User: The target is the addiction module toxin RelE: MYQILTTNEFDEKFNKLDKSVKIQIENEIEQLETNPYVGKSLGYKFFREKKVKNYRFYYLIYEEYVVVFVITISKKKDQQKAIDTIRVLIPYYREEIKKQFKQSSSKV

The starting binder is an antibody Fv: VH: QVQLVQSGAEVKKPGASVKVSCKASGYTFTKYYIHWVRQAPGQGLEWMGRILAGNGETKYAPRLQDRVTMTRDTSTSTVYMELSSLRSEDTAVYYCARSRSITPMNYWGQGTTVTVSS VL: DVVMTQSPLSLPVTLGQPASISCKSSQSVGSIVRPNALHWFQQRPGQSPRRLIYKTSIQSSGVPDRFSGSGSGTDFTLKISRVEAEDVGVYYCMQDFFFPPTFGQGTRLEIK

Co-folded model of the target and the binder:
């Protein structure tokens, strides 16, 4: 089972969505725990998106740590901008994930 | 719909043990953690531990680890919490709660009152 | 263990008025890849706890929009924009970033 992590940006955008969209996104994220490769590849096997109504959410797969890291949400019109921004940040997120799994932290 | 139904109230003497059950329904039991949280009369909530229903892996609060045991039966979708060497300060309502990924403790059982008195 | 300190412990509020509950942690809660490990629960009289807000600001399903959460680091706040009679109860914050998970001592909300 993959552990699901989310950024602060995802949480803030997610919180502003309509309740029905929130429920659908939650269900899609829980499916990623068993198979994160069901999302559409975005140029790398580890970089994927899922569509929910007129929104998309974007995530990175870290097989070494068995982690899915959900980065942000966008509308269709902002899809390419979101993809380009995340692509630039891939090395930064890799380092932050490494820090998390090298440090002691609680998990419920 | 998700439900967690707990066993009935218990009255115990100091030094005894108690075993409380939590029967789950309405979801895939093996994919979720069940947490146990207790509340002494007039007091706040205290986390006791959790079990992953699928493989039986447990983690216990350090204050209770010598006295608490959590188990599960996947054939009945039931989790058990056993607390040994009971003391009067163990008098509380004991709750089970379900957790996964980004949905921490989103469903709670109705609670089980355990009274420890001489 | 991380200590979660709530204030006030008792909160009398007039119906229809706003309410604010503070929760402060003894250590900074969260990281870049695991932010917002702070959650809020409501316990109405005689009932089991109910999750209101998770990950600092996300409303649980079925929770009225008048409940909102905010904060980061060591300082977190639960706000009720207009208190209703059904809001009577005890409110708990909980952190699950550090092991073991720990709750605040609770804030009792009453209608005056």
């Amino acid at each position: 089972m993959y552990q699901i992590l989310t950024t602060n940006e995802f949480d803030e955008k997610f919180n502003k969505l309509d309740k029905s969209v929130k429920i659908q996104i939650e269900n899609e994220i829980e499916q990623l725990e068993t198979n994160p490769y069901v999302g559409k590849s975005l140029g790398y096997k580890f970089f994927r998106e899922k569509k929910v109504k007129n929104y998309r959410f974007y995530y990175l797969i870290y097989e070494e740590y068995v982690v899915v890291f959900v980065i942000t949400i966008s509308k269709k019109k902002d899809q390419q901008k979101a993809i380009d921004t995340i692509r630039v940040l891939i090395p930064y997120y890799r380092e932050e994930i490494k820090k998390q799994f090298k440090q002691s932290s609680s998990k419920v | 719909q998700v439900q967690l139904v707990q066993s009935g109230a218990e009255v115990k003497k100091p030094g005894a043990s108690v075993k409380v059950s939590c029967k789950a329904s309405g979801y895939t039991f093996t994919k979720y953690y069940i947490h146990w949280v207790r509340q002494a009369p007039g007091q706040g909530l205290e986390w006791m531990g959790r079990i992953l229903a699928g493989n039986g892996e447990t983690k216990y609060a350090p204050r209770l680890q010598d006295r608490v045991t959590m188990t599960r039966d996947t054939s009945t979708s039931t989790v058990y919490m056993e607390l040994s060497s009971l003391r009067s300060e163990d008098t509380a309502v004991y709750y089970c709660a379900r957790s996964r990924s980004i949905t921490p403790m989103n469903y709670w059982g109705q609670g089980t009152t355990v009274t420890v008195s001489s | 263990d991380v200590v979660m300190t709530q204030s006030p412990l008792s909160l009398p509020v007039t119906l229809g008025q706003p309410a604010s509950i503070s929760c402060k942690s003894s250590q900074s809660v969260g990281s870049i890849v695991r932010p917002n490990a702070l959650h809020w629960f409501q316990q109405r009289p005689g009932q089991s706890p109910r999750r209101l807000i998770y990950k600092t600001s996300i409303q649980s399903s079925g929770v009225p929009d008048r409940f909102s959460g905010s904060g980061s680091g060591t300082d977190f706040t639960l706000k009720i924009s207009r208190v209703e009679a059904e809001d009577v109860g005890v409110y708990y914050c909980m952190q699950d970033f550090f092991f073991p998970p720990t709750f605040g001592q609770g804030t009792r909300l009453e209608i005056k």

Where do they meet?

Advisor: Every structure and binding outcome here is a computer prediction, not a measurement. Binder residues carry H: or L: for heavy or light chain, numbered sequentially along each; unprefixed residues are RelE's.

In CDR-L1, L:Val33 sits among Leu5, Phe69, Glu96, Ile97 and Gln100. CDR-H3 meets Ile4, Ile29 and Glu33, CDR-L2 lies by Asp11 and Asn15, and CDR-L3 holds the tail at Ser106 and Val108. Each variant is compared with the template, the best design so far.

User: Is H:Ser101 to His with L:Phe99 to Tyr predicted to bind more strongly or more weakly?

Advisor: Neither; it comes out about equal, so the template stays. The histidine trades a hydrogen bond to Glu33 for one to the Ile4 backbone. The tyrosine keeps a backbone bond to Ser106, but two neighboring bonds to that residue disappear.

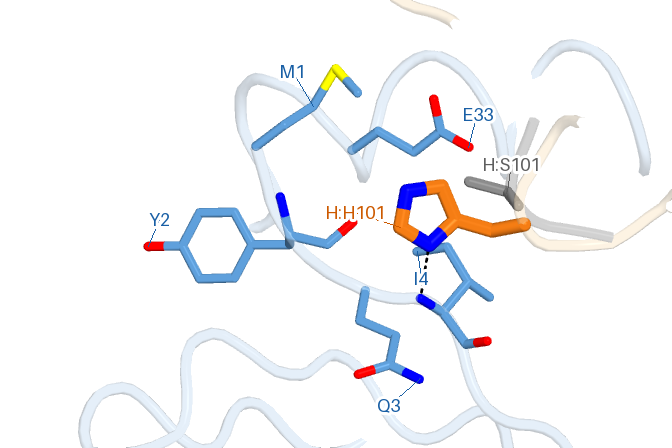
H:Ser101 to His near Ile4 and Glu33, with the old side chain gray, the new one orange and target residues blue. Throughout, dashed lines are the polar contacts of just the one model drawn; the text follows the consensus of the predictions, so the two can differ.

User: What is the expected effect of H:Ser101 to Phe with L:Val33 to Arg?

Advisor: Decline, and a large one. No reliable pose emerges. Phenylalanine cannot replace serine's hydrogen bond to Glu33, and arginine may be too long and polar for valine's partly hydrophobic pocket.

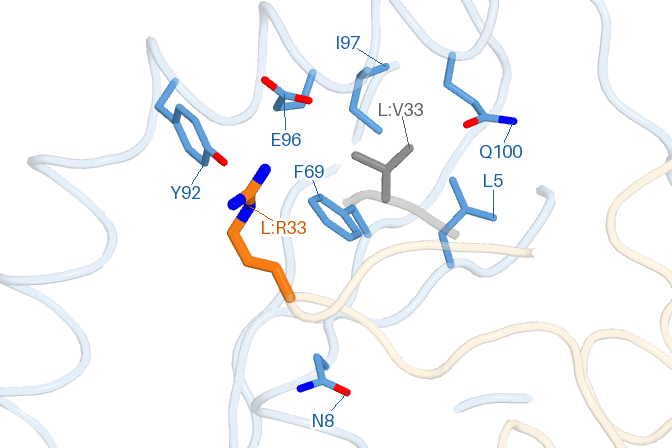
L:Val33 to Arg, overlaid on the earlier pose near Leu5, Phe69 and Glu96.

User: Tag the prediction for H:Tyr32 to Glu with L:Val33 to Glu: better, worse or tie.

Advisor: Worse, by far, with no dependable structure. The CDR-H1 tyrosine only grazes Glu30 in the template. Both substitutions would put negative charge near a target glutamate, Glu30 or Glu96, so repulsion is plausible.

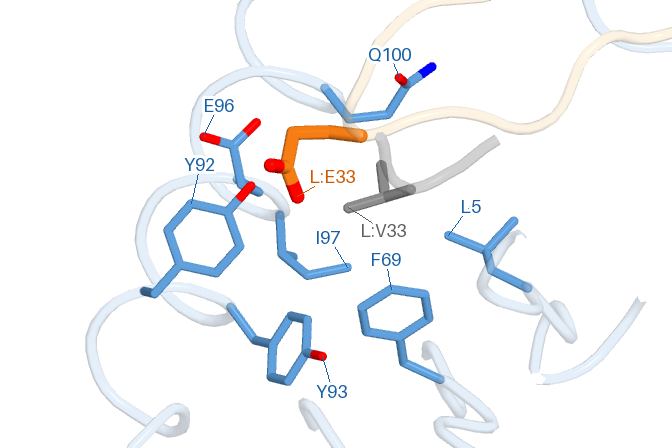
L:Val33 to Glu, overlaid on the earlier pose near Phe69, Glu96 and Ile97.

User: Would a variant with L:Arg34 to Asn, L:Phe98 to Tyr and L:Phe99 to Trp outcompete the template?

Advisor: Yes, it is predicted to, and it becomes the template. Asparagine still rests against Leu5, though arginine's bond to Ser106 is gone. The tyrosine loses its position's backbone bond to Ser106, while tryptophan keeps both bonding and packing there. These contacts do not explain the gain.

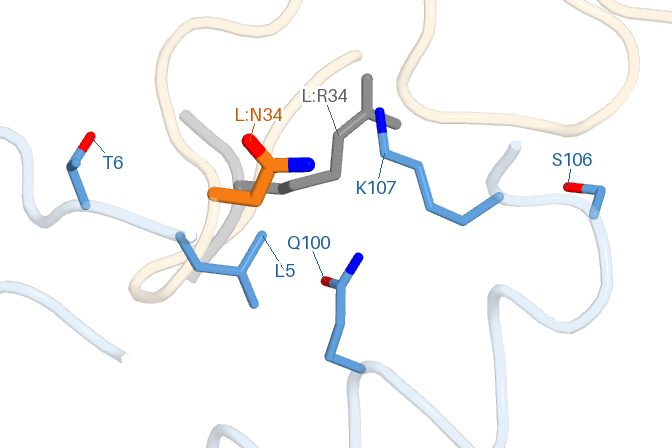
L:Arg34 to Asn near Leu5 and Ser106.

User: Are H:Arg50 to Met, H:Leu52 to Trp and L:Asn34 to Met together likely to harm binding?

Advisor: Yes, severe harm is predicted, and the pose is uncertain. In the template's CDR-H2, arginine bonds to the Val108 backbone and leucine touches Met1, while L:Asn34 meets Leu5. Losing that bond or crowding either other site could be responsible.

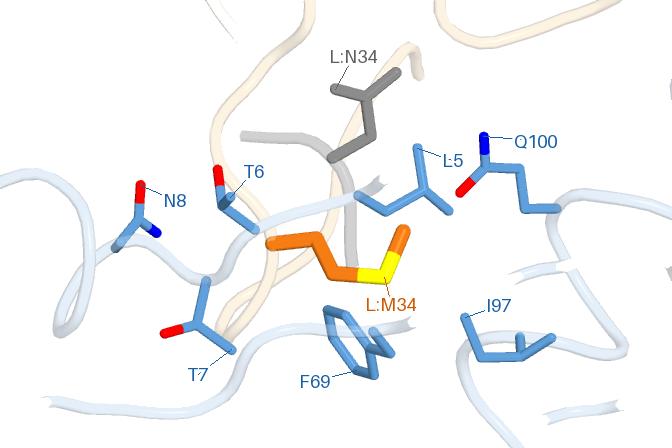
L:Asn34 to Met near Leu5, Thr6 and Phe69.

User: Is H:Ile102 to Met with L:Pro35 to Leu modelled as a stronger or weaker binder?

Advisor: A much weaker one. Methionine keeps Ile29 and adds Phe14, but leucine loses proline's contact with Thr7, and L:Val33 slips from Ile97 and Gln100. Proline's rigid ring may hold CDR-L1 in shape, though this pair cannot separate the effects.

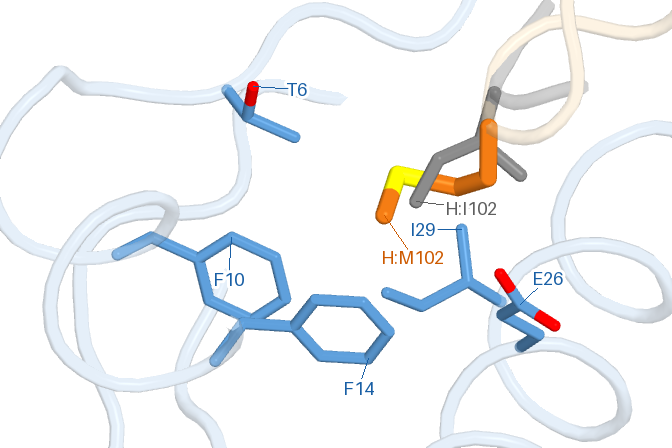
H:Ile102 to Met near Phe14 and Ile29.

User: Give a verdict on the computed effect of L:Ile32 to Leu with L:Pro35 to Thr.

Advisor: Decline, a steep one. Leucine leaves Tyr92 and Glu96 for a backbone bond to Asn8, and threonine's backbone bonds to Thr6. Meanwhile L:Val33 loses Ile97 and L:Asn36 loses its bond to Asp11. The new bonds apparently cannot make up for a poorly seated loop.

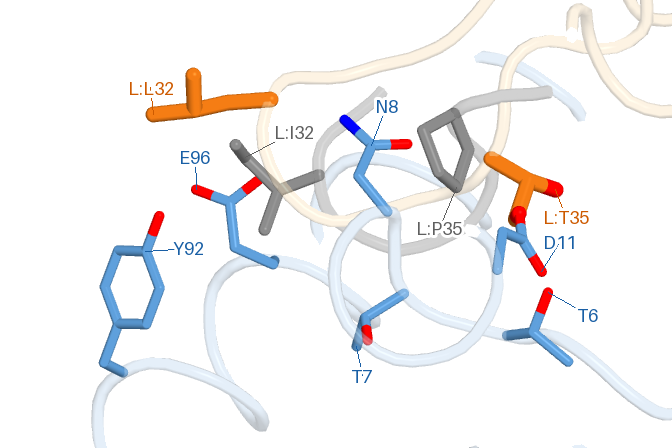
L:Pro35 to Thr and L:Ile32 to Leu near Thr6, Asn8 and Tyr92.

User: Better, worse or tie: what is predicted for H:Tyr32 to His with H:Ile102 to Met?

Advisor: Better, and both enter the template. Histidine gives up the hydrogen bond that tyrosine now makes to Glu30 and finds no stable partner. Where isoleucine touches only Ile29, the longer, flexible methionine also reaches Phe10 and Phe14. Filling that hydrophobic patch plausibly helps, although histidine may contribute. This also points to L:Pro35 to Leu as the earlier problem.

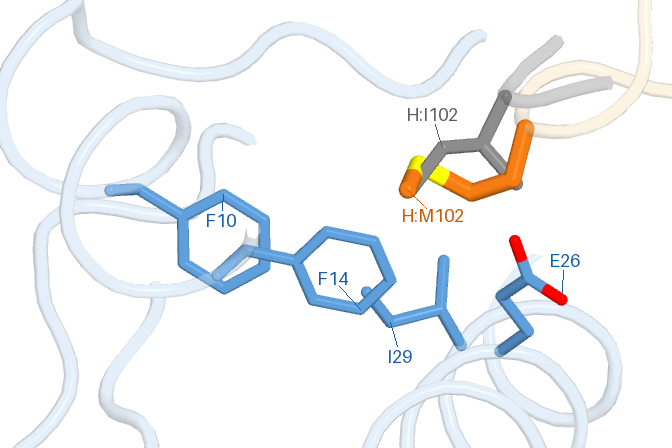
H:Ile102 to Met near Phe10, Phe14 and Ile29.

User: Would L:Val33 to Ile with L:Phe97 to Leu outcompete this template?

Advisor: No, it is expected to lose badly. Isoleucine keeps all of valine's partners. Leucine, however, loses phenylalanine's packing against Gln100 and Lys107 and its backbone bond to Val108. That is the visible cost, though a tight fit for isoleucine remains possible.

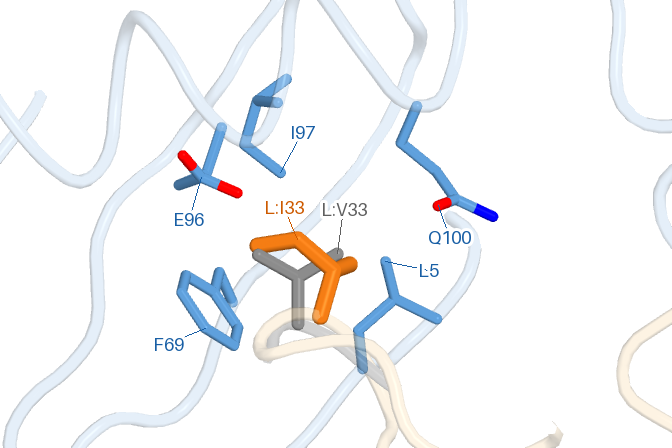
L:Val33 to Ile near Leu5, Phe69 and Ile97.

User: Is L:Ile32 to Gly with L:Trp99 to Pro likely to be harmful?

Advisor: Yes, very harmful by prediction, with no trustworthy pose. Glycine removes the side chain lying against Tyr92 and Glu96. Proline restricts the backbone and lacks an amide hydrogen, which could disrupt pairing with Ser106.

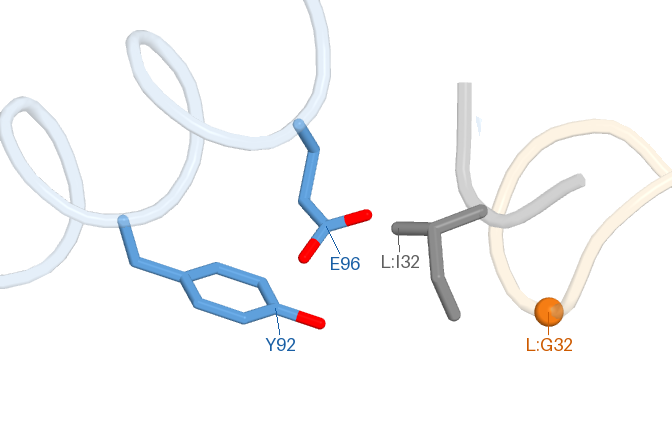
L:Ile32 to Gly, overlaid on the earlier pose near Tyr92 and Glu96.

User: Does L:Pro35 to Tyr with L:Tyr54 to Arg give stronger or weaker predicted binding?

Advisor: Far weaker. The framework arginine turns a hydrogen bond with Glu26 into a salt bridge. But the new tyrosine loses Thr7, L:Asn36 loses its bonds to Asn8 and Asp11, and H:Met102 loses Phe14. Again, replacing proline seems to unsettle its neighbors.

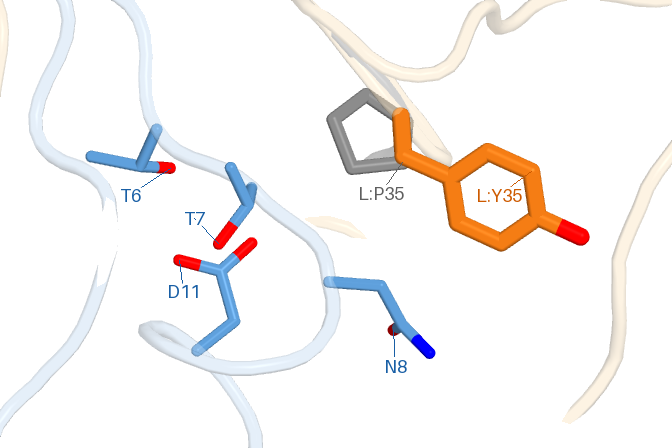
L:Pro35 to Tyr near Thr7, Asn8 and Asp11.

User: What is predicted for H:Ser101 to Arg, L:Ile32 to Asn and L:Tyr54 to Met?

Advisor: Decline, a sharp one. Arginine forms a salt bridge with Glu33, asparagine swaps isoleucine's packing for a bond to Glu96, and methionine loses the Glu26 bond. The binder shifts, gaining some contacts but parting H:Met102 from Ile29 and L:Val33 from Ile97. The lost hydrophobic packing may outweigh the polar gains.

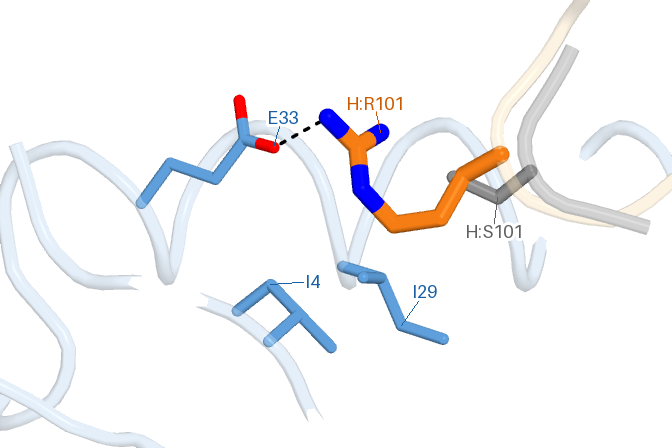
H:Ser101 to Arg near Ile4 and Glu33, with the old binder overlaid on the new pose.

User: Tag the modelled binding of L:Lys55 to Ser with L:Trp99 to Asn: better, worse or tie.

Advisor: Worse. Short, neutral serine loses lysine's salt bridge to Asp11 and hydrogen bond to Thr6. Asparagine only brushes the tail, losing tryptophan's hold on Ser106. Either loss could matter.

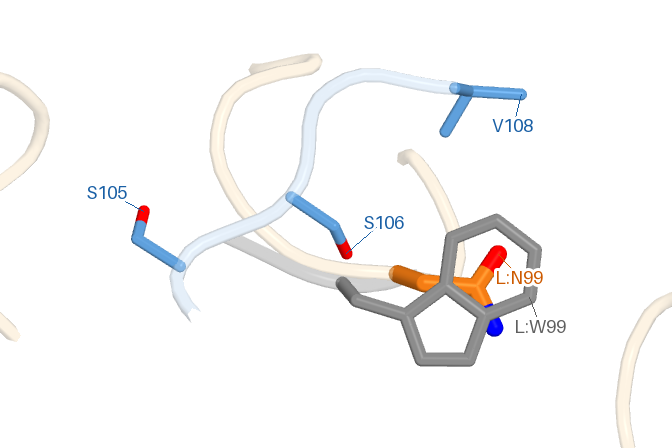
L:Trp99 to Asn near Ser105, Ser106 and Val108.

User: Would H:Ser101 to Trp, L:Ile58 to Ala and L:Asp96 to His together outcompete the template?

Advisor: No, the variant is predicted to fall far behind, and its placement is unresolved. Tryptophan may not fit serine's spot by Ile4 and Glu33. Alanine also shortens a side chain touching Asn15, while the replaced aspartate only skims Val108.

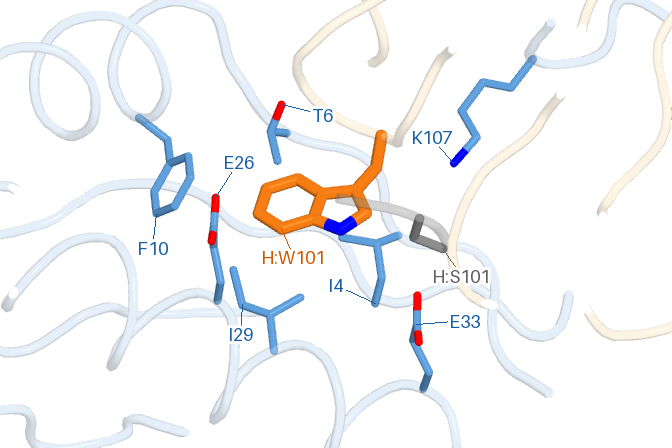
H:Ser101 to Trp near Ile4, Ile29 and Glu33.

User: Is H:Ser101 to Leu with H:Met102 to Asn expected to hurt binding?

Advisor: Yes, greatly, and no convincing pose is found. Leucine lacks the hydroxyl that bonds to Glu33, and polar asparagine probably suits Phe10, Phe14 and Ile29 poorly.

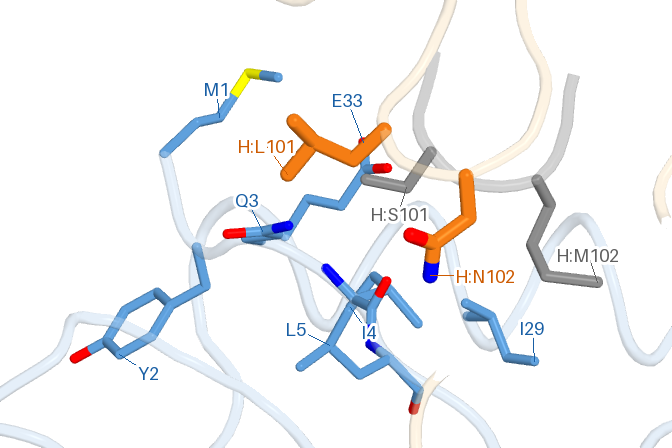
H:Met102 to Asn and H:Ser101 to Leu, overlaid on the earlier pose near Ile4, Ile29 and Glu33.

User: Is L:Val33 to Leu with L:Asn36 to Gln computed to be stronger or weaker?

Advisor: Much weaker. Leucine keeps Phe69 and Glu96 but loses Leu5, Ile97 and Gln100. Glutamine loses the bonds to Asn8 and Asp11, and L:Pro35 leaves Thr7. Each substitution adds just one carbon, suggesting that this loop needs an exact fit.

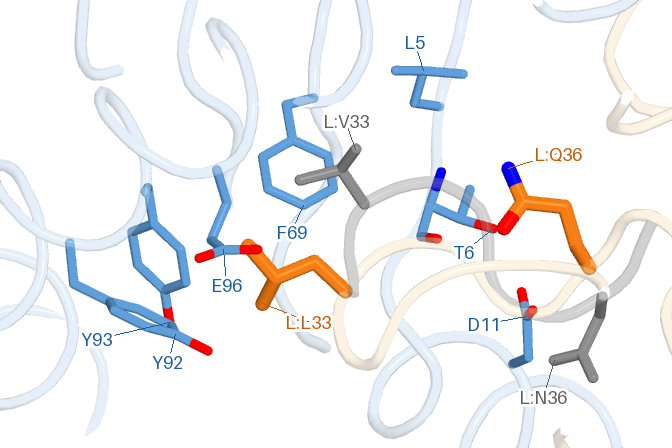
L:Val33 to Leu and L:Asn36 to Gln near Asp11, Phe69 and Glu96.

User: What verdict describes the prediction for L:Ser57 to Phe with L:Trp99 to Phe?

Advisor: Improvement, and both are kept. L:Phe57 exchanges a backbone bond to Asn15 for packing along the helix at Asp11, Glu12 and Asn15. L:Phe99, the original residue restored, only grazes Ser106. The ring's broader cover of the helix is the likelier source of the gain, though neither substitution is isolated.

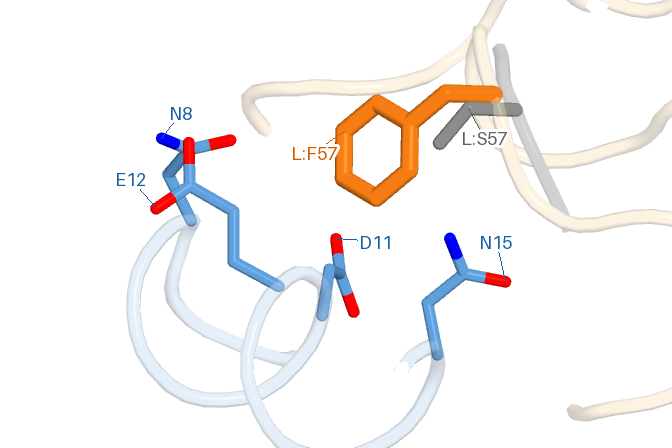
L:Ser57 to Phe near Asp11, Glu12 and Asn15.

User: Which design is best overall?

Advisor: That latest variant: VH: QVQLVQSGAEVKKPGASVKVSCKASGYTFTKHYIHWVRQAPGQGLEWMGRILAGNGETKYAPRLQDRVTMTRDTSTSTVYMELSSLRSEDTAVYYCARSRSMTPMNYWGQGTTVTVSS VL: DVVMTQSPLSLPVTLGQPASISCKSSQSVGSIVNPNALHWFQQRPGQSPRRLIYKTFIQSSGVPDRFSGSGSGTDFTLKISRVEAEDVGVYYCMQDFYFPPTFGQGTRLEIK

It differs from the start by H:His32, H:Met102, L:Asn34, L:Phe57 and L:Tyr98. Its predicted binding is far better, and its interface is confidently modelled.

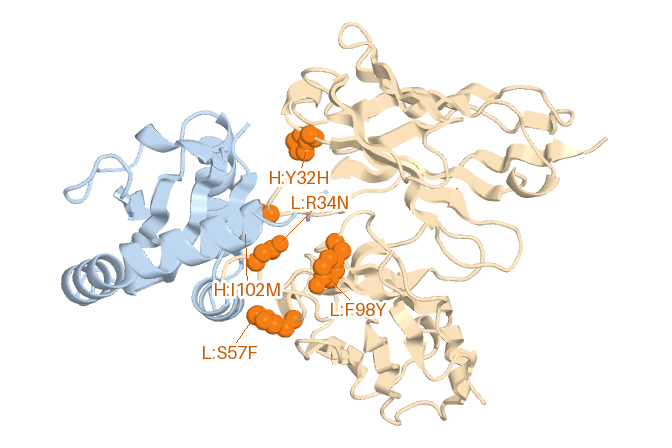
The final complex, with RelE pale blue, the binder pale orange and side chains that differ from the start as orange spheres.

User: What does this target want from a binder?

Advisor: Because substitutions come in groups, each position's role is an inference. The predictions favor a closely fitted CDR-L1: hydrophobic L:Ile32 against Tyr92, compact L:Val33 by Phe69 and Ile97, rigid L:Pro35, and L:Asn36 bonding to Asn8 and Asp11. They also favor a flexible hydrophobic residue, H:Met102, by Phe14 and Ile29, and an aromatic one, L:Phe57, along the helix.

Around these, the favored designs keep polar partners for RelE's acids: L:Lys55 for Asp11, L:Tyr54 for Glu26, and H:Arg100 and H:Ser101 for Glu33, with histidine apparently tolerated in place of that serine. They also keep L:Phe97 against Gln100 and an aromatic residue at L:99.

The predictions disfavor charge or extra bulk at L:33, replacing L:Pro35, large hydrophobic residues at H:101, and new polar bonds that come at the expense of existing packing.